The nanobody covered a patch of loops and short helical stretches on a bacterial DUF6922 domain-containing protein, where aromatic side chains lay among charged ones. A model evaluated every substitution in silico, so structures and outcomes alike were computed rather than measured.

Target sequence: MAGSSYHGIAMTEQIESKVRNDMKLPEFLFPLFWEYYPETIDIVKHAGPIMDRIMERGSWASMLWLRRTYSKDQLVSFLEKRGNRILPSRELNYWALISGIPPEKRQKWLEKARGRHHVWRGRHSH

Starting nanobody: QVQLVESGGGLVQAEGSLRLSCLVSGDTGMIISMGWYRQAPGKQREFVARIRGGGRTDYADSVRGRFTISKDNSKKTLYLQMGSLQPEDTAVYYCRLDSGDSYWGQGTQVTVSS

Residues are numbered sequentially along each chain, not by an antibody scheme. At the start, the target's Tyr37 formed hydrogen bonds with the backbone of binder residues Ile31 and Met34 in CDR1 and Ile51 in CDR2. The binder's Met30 lay against the target's Tyr36, Ile41, His46 and Pro49, and its Asp27 formed a salt bridge with the target's Lys45. From the framework, Lys71 and Asn73 engaged the target's Glu39. Each round was compared with the baseline, the best design so far.

The first round, G29Y+S33H+R52V, ranked far worse. The binder's Gly29 had only grazed the target's Thr40 and His46, while Ser33 and Arg52 had brushed its Tyr37. Two small residues became rings and a positive charge disappeared. The rings may have lacked room, but the variant had no reliable placement on the target, so its contacts could not be read.

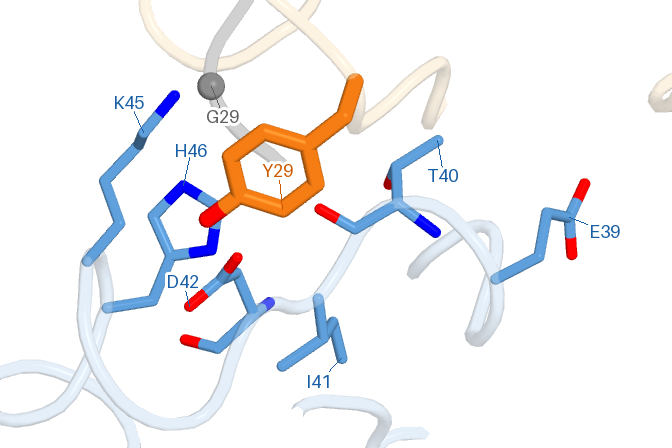
G29Y overlaid on the baseline pose near the target's Thr40 and His46, with the old residue gray, the new one orange and target residues blue. Dashes in these pictures mark polar contacts in a single prediction; the text goes by what most predictions agree on, which may be fewer bonds.

With I31Q+I32V+I51T, predicted binding was much weaker. The binder's Ile31 had rested against the target's Tyr37 and Thr40, Ile32 against Tyr36, and Ile51 had offered a backbone hydrogen bond to Tyr37. All three replacements were smaller or more polar, which probably left less nonpolar surface to meet the tyrosines and support the loops.

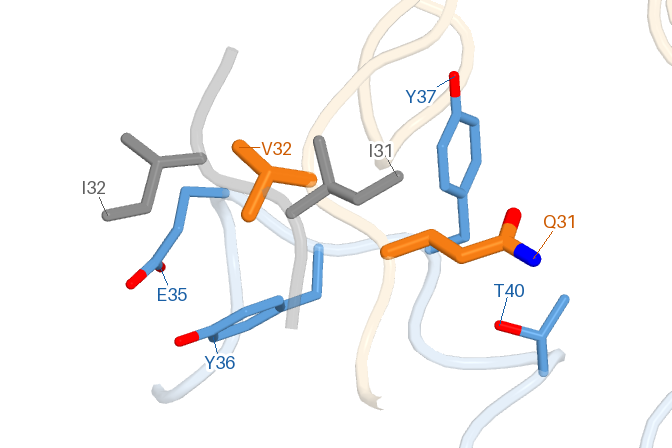
I31Q and I32V beside the target's Tyr36, Tyr37 and Thr40.

G29Y+I31T+G53P was predicted to be very harmful. Threonine kept the branched shape of the binder's Ile31 but offered the target's Tyr37 less hydrocarbon. Gly53 had skimmed the target from Trp34 to Tyr37, and proline would restrict its backbone. With Tyr29 also present, the cause could not be singled out.

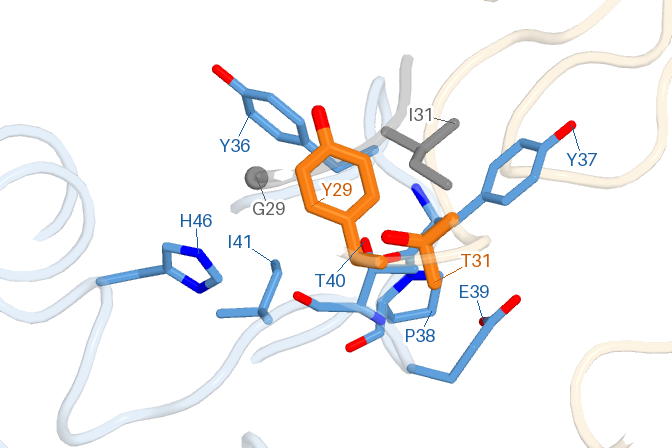
G29Y and I31T overlaid on the baseline pose, near the target's Tyr37, Thr40 and His46.

D27V+I32Q was expected to be a far weaker binder. Valine could not reproduce the salt bridge from Asp27 to the target's Lys45, and glutamine put a polar amide where Ile32 had met the target's Tyr36. Either loss could have mattered.

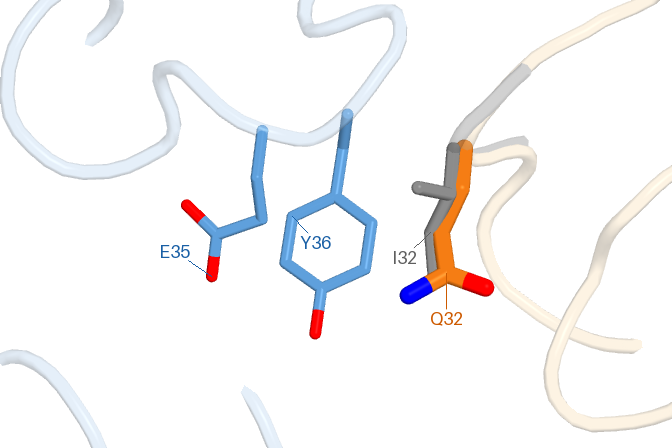
I32Q beside the target's Glu35 and Tyr36.

M30F+D101E was predicted to bind much worse. The binder's Asp101, in CDR3, had no persistent contact with the target, so suspicion fell mainly on position 30. Methionine can bend to fit among the target's Tyr36, Ile41, His46 and Pro49, whereas a rigid phenyl ring may not have matched that space.

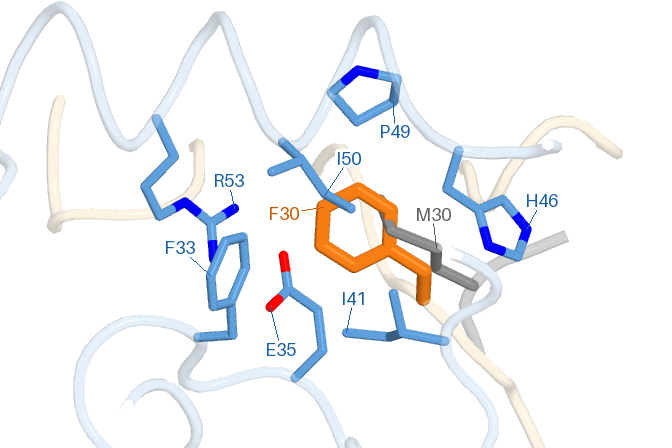
M30F among the target's Phe33, Ile41, His46 and Pro49.

The pair I31N+S33F also ranked far below the baseline. Asparagine made the binder's contact with the target's Tyr37 and Thr40 polar, while phenylalanine added bulk where serine had only just reached Tyr37. An extra ring near a tyrosine can offer stacking, but here no dependable complex emerged.

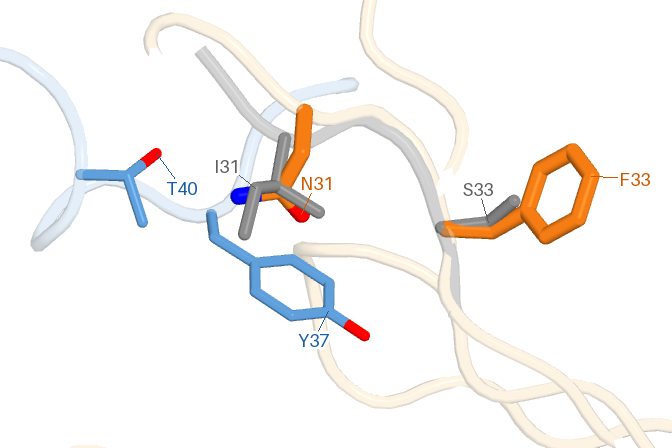
I31N and S33F overlaid on the baseline pose, beside the target's Tyr37 and Thr40.

For D27S+I32L, predicted binding was again much weaker. Leucine preserved the nonpolar character of the binder's Ile32, next to the target's Tyr36. Serine was shorter than aspartate and uncharged, making the loss of the salt bridge to the target's Lys45 the likelier explanation.

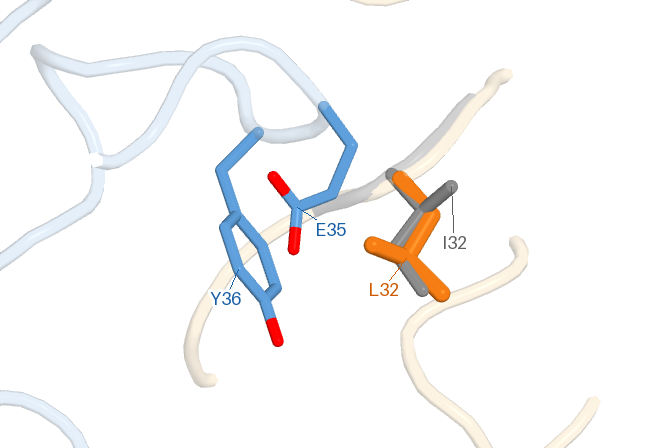
I32L overlaid on the baseline pose, beside the target's Glu35 and Tyr36.

D27E+I31L+S33R was predicted to be strongly harmful. Two substitutions were conservative: glutamate kept the charge facing the target's Lys45, and leucine kept a hydrocarbon facing its Tyr37. Their reach and branching differed, however, and arginine placed a long, charged chain at the binder's position 33. The result did not separate these effects.

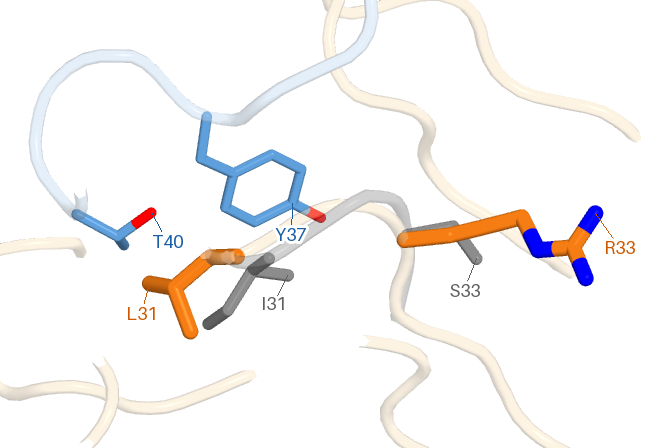
I31L and S33R overlaid on the baseline pose, near the target's Tyr37 and Thr40.

G29F+S33T ranked much worse, although both original binder residues had made only glancing contacts, Gly29 with the target's Thr40 and His46 and Ser33 with its Tyr37. As before, an aromatic ring at 29 and a larger residue at 33 left the complex poorly defined. Light contact did not necessarily mean spare room.

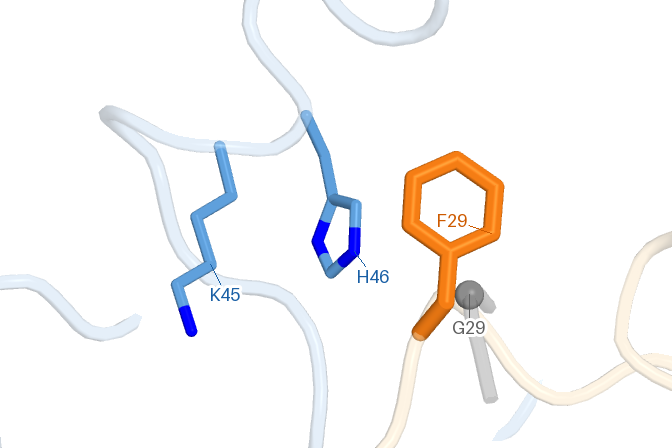
G29F near the target's Lys45 and His46.

S33G+I51M+G55N was predicted to bind better and became the baseline. The binder's Gly33 still brushed the target's Tyr37, Met51 kept the backbone hydrogen bond to it, and Asn55, like the glycine before it, made no lasting target contact. These contacts did not explain the gain. A smaller residue at 33 and a more flexible one at 51 may have let the loops settle around Tyr37, but no substitution was tested alone.

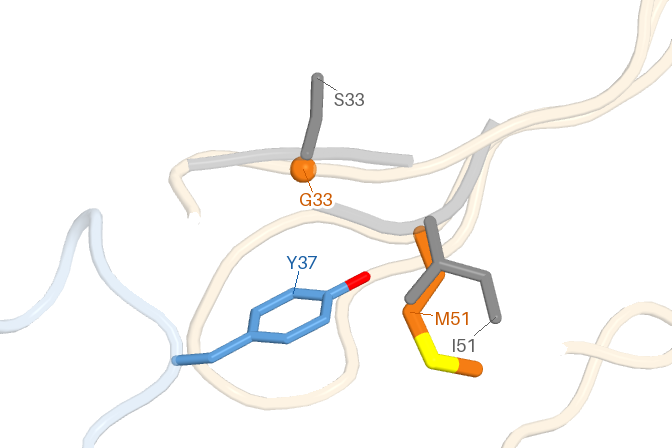
I51M and S33G around the target's Tyr37.

On this new baseline, D27W+R56W was expected to be a much weaker binder. The binder's Arg56 had lain against the target's Trp34, an arrangement that can pair a positive charge with an aromatic face. The two tryptophans removed both that charge and the acid facing the target's Lys45, and their added surface apparently did not compensate.

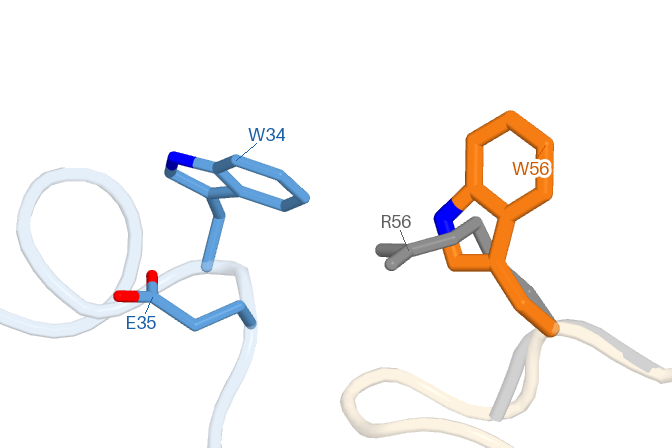
R56W overlaid on the baseline pose, beside the target's Trp34 and Glu35.

D27F+M30F+R56M ranked far worse. It gave up the salt bridge to the target's Lys45 and again put a ring in place of the binder's well-surrounded Met30. Methionine at 56 retained a long, flexible chain for the target's Trp34 but lacked arginine's charge. Greater hydrophobicity alone did not seem to suit this surface.

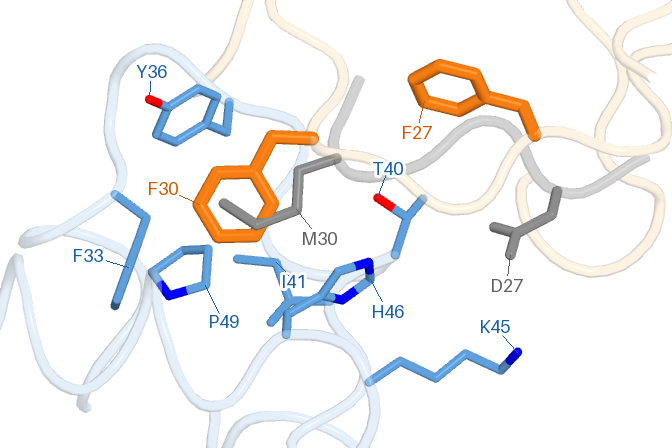
M30F and D27F near the target's Tyr36, Ile41, Lys45, His46 and Pro49.

Predicted binding was far weaker with G54I+R56V. The binder's Gly54 had lightly touched the target's Trp34 and Tyr36, and Arg56 had lain along Trp34. Both replacements branch close to the backbone, which may have strained the CDR2 turn, and valine had much less reach than arginine.

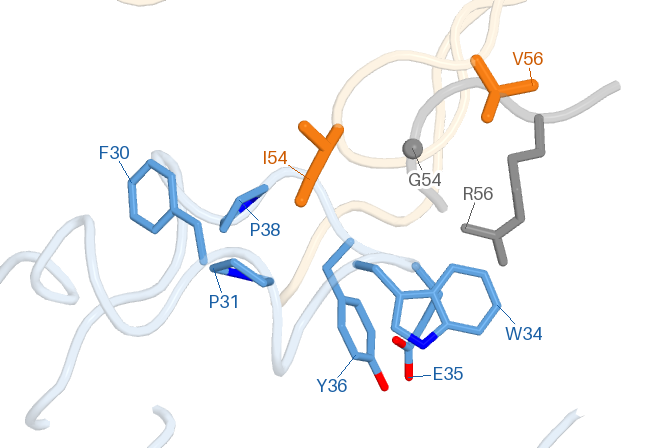
G54I and R56V near the target's Trp34, Glu35 and Tyr36.

D27H+I31H+G54R was predicted to be very harmful. Histidine supplied neither a negative charge for the target's Lys45 nor an aliphatic surface for its Tyr37. Arginine at the binder's position 54 might have reached the target's Trp34, but it also replaced a flexible glycine, and the model found no convincing arrangement.

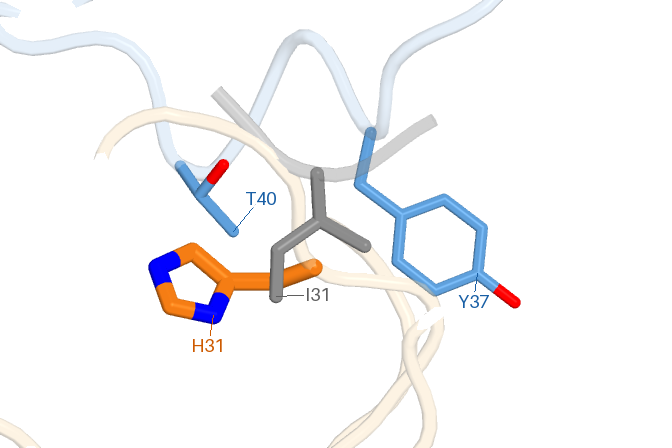
I31H beside the target's Tyr37 and Thr40.

G29K+I32L ranked better and was carried forward as the baseline. The binder's Leu32 lay against the target's Glu35 as well as Tyr36, while Lys29 only grazed His46. Neighboring contacts shifted too. The binder's Thr28 gained a backbone hydrogen bond to the target's His46, Met30 reached Phe33, and Asn73 met Thr40, while Ile31 lost its packing and hydrogen bond with Thr40.

This suggested a small resettling of CDR1, which could not be credited to either substitution alone. Leu32 had fared badly alongside D27S, so its acceptance here strengthened the case that losing Asp27 had caused that earlier decline.

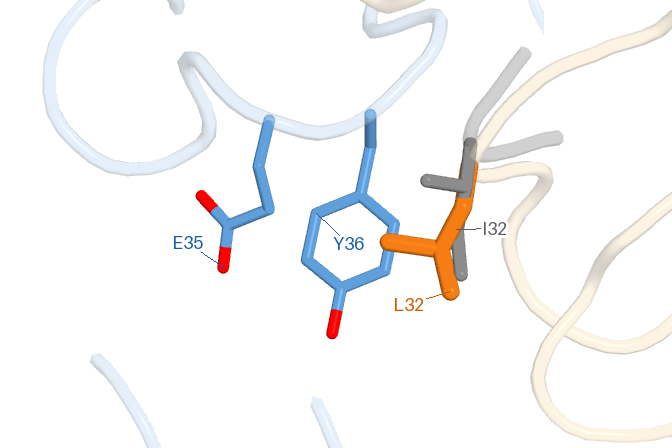
I32L against the target's Glu35 and Tyr36.

M51W+R56V was predicted to bind far worse than this baseline. The binder's Met51 bonded to the target's Tyr37 through its backbone, which tryptophan could in principle also do, but the large ring may have displaced that backbone. Valine again removed the arginine lying against the target's Trp34.

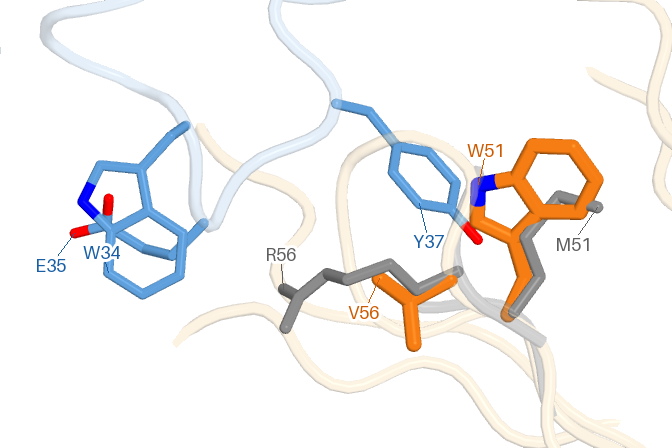
M51W and R56V overlaid on the baseline pose, near the target's Trp34, Glu35 and Tyr37.

D27Q+M30L+I31F was expected to be a far weaker binder. Glutamine could hydrogen-bond to the target's Lys45 but could not form a salt bridge. Leucine was shorter and more branched than the binder's Met30, which now also touched the target's Phe33, and phenylalanine was bulkier than Ile31 beside Tyr37. Nonpolar character at 30 and 31 was not enough to preserve the pose in this combination.

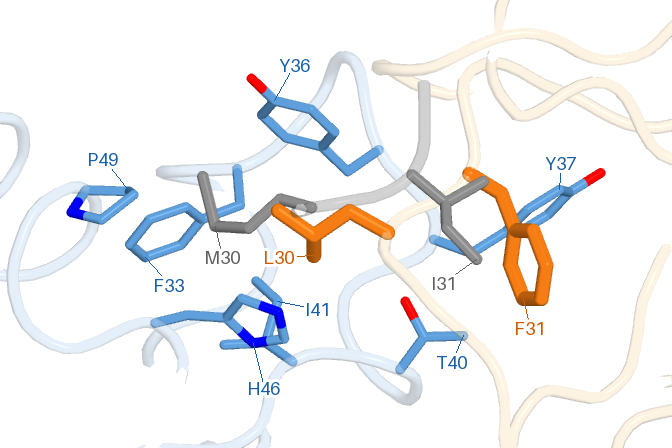
M30L and I31F among the target's Phe33, Tyr36, Tyr37, Ile41 and His46.

I31L+L32Y+G54F ranked much worse. Leucine changed the branching of the binder side chain against the target's Tyr37, tyrosine enlarged the one against Glu35 and Tyr36, and phenylalanine replaced the glycine near Trp34. Crowding was a plausible cause, though no trustworthy structure was available to show it.

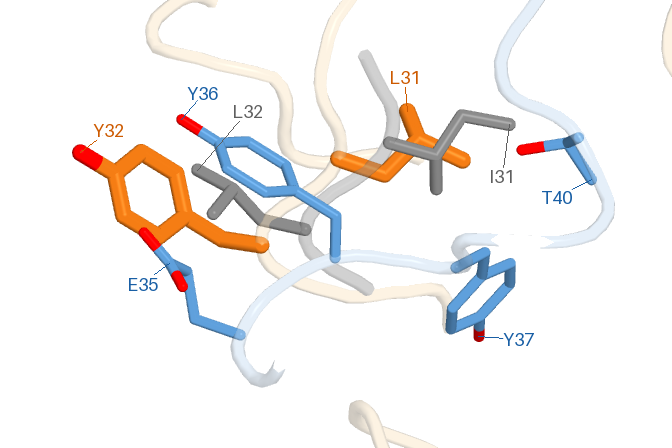
I31L and L32Y overlaid on the baseline pose, near the target's Glu35, Tyr36 and Tyr37.

The best design overall therefore carried G29K+I32L+S33G+I51M+G55N. It ranked far better than the starting nanobody, and its modelled interface was moderately confident.

Final nanobody: QVQLVESGGGLVQAEGSLRLSCLVSGDTKMILGMGWYRQAPGKQREFVARMRGGNRTDYADSVRGRFTISKDNSKKTLYLQMGSLQPEDTAVYYCRLDSGDSYWGQGTQVTVSS

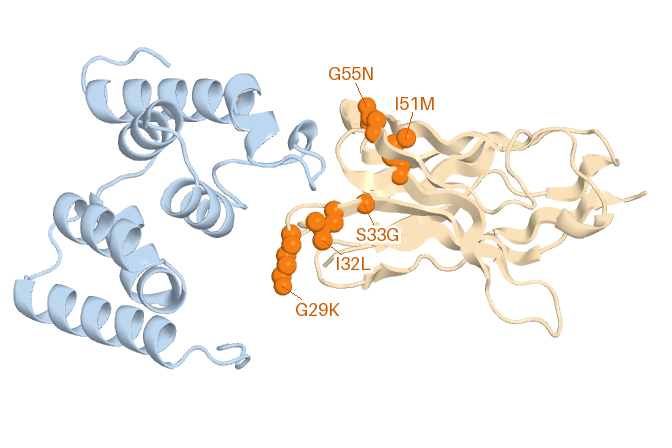
The final complex, with the target pale blue, the binder pale orange and side chains that differ from the start as orange spheres.

The predictions favored a binder built around the target's Tyr37, with backbone hydrogen bonds from positions 31, 34 and 51 and packing from Ile31, Met34 and Lys71. Next to this center, they favored flexible methionine at 30 for the target's Phe33, Tyr36, Ile41, His46 and Pro49, and leucine or isoleucine at 32 for Tyr36. Around the edge, the best design kept Asp27 for the target's Lys45, Arg56 for its Trp34, and Lys71 and Asn73 for its Glu39, although those two framework positions were never varied. Glycine at 33, methionine at 51 and lysine at 29 were all compatible with stronger predicted binding.

The predictions disfavored every variant that replaced the binder's Asp27, Met30, Ile31, Gly54 or Arg56, enlarged position 33, or introduced an aromatic ring into CDR1 or CDR2. Because substitutions always came in groups, these were patterns rather than verdicts on single residues. Together they pointed to small, aliphatic or flexible side chains against the target's aromatic residues, with the existing charge pairs left intact.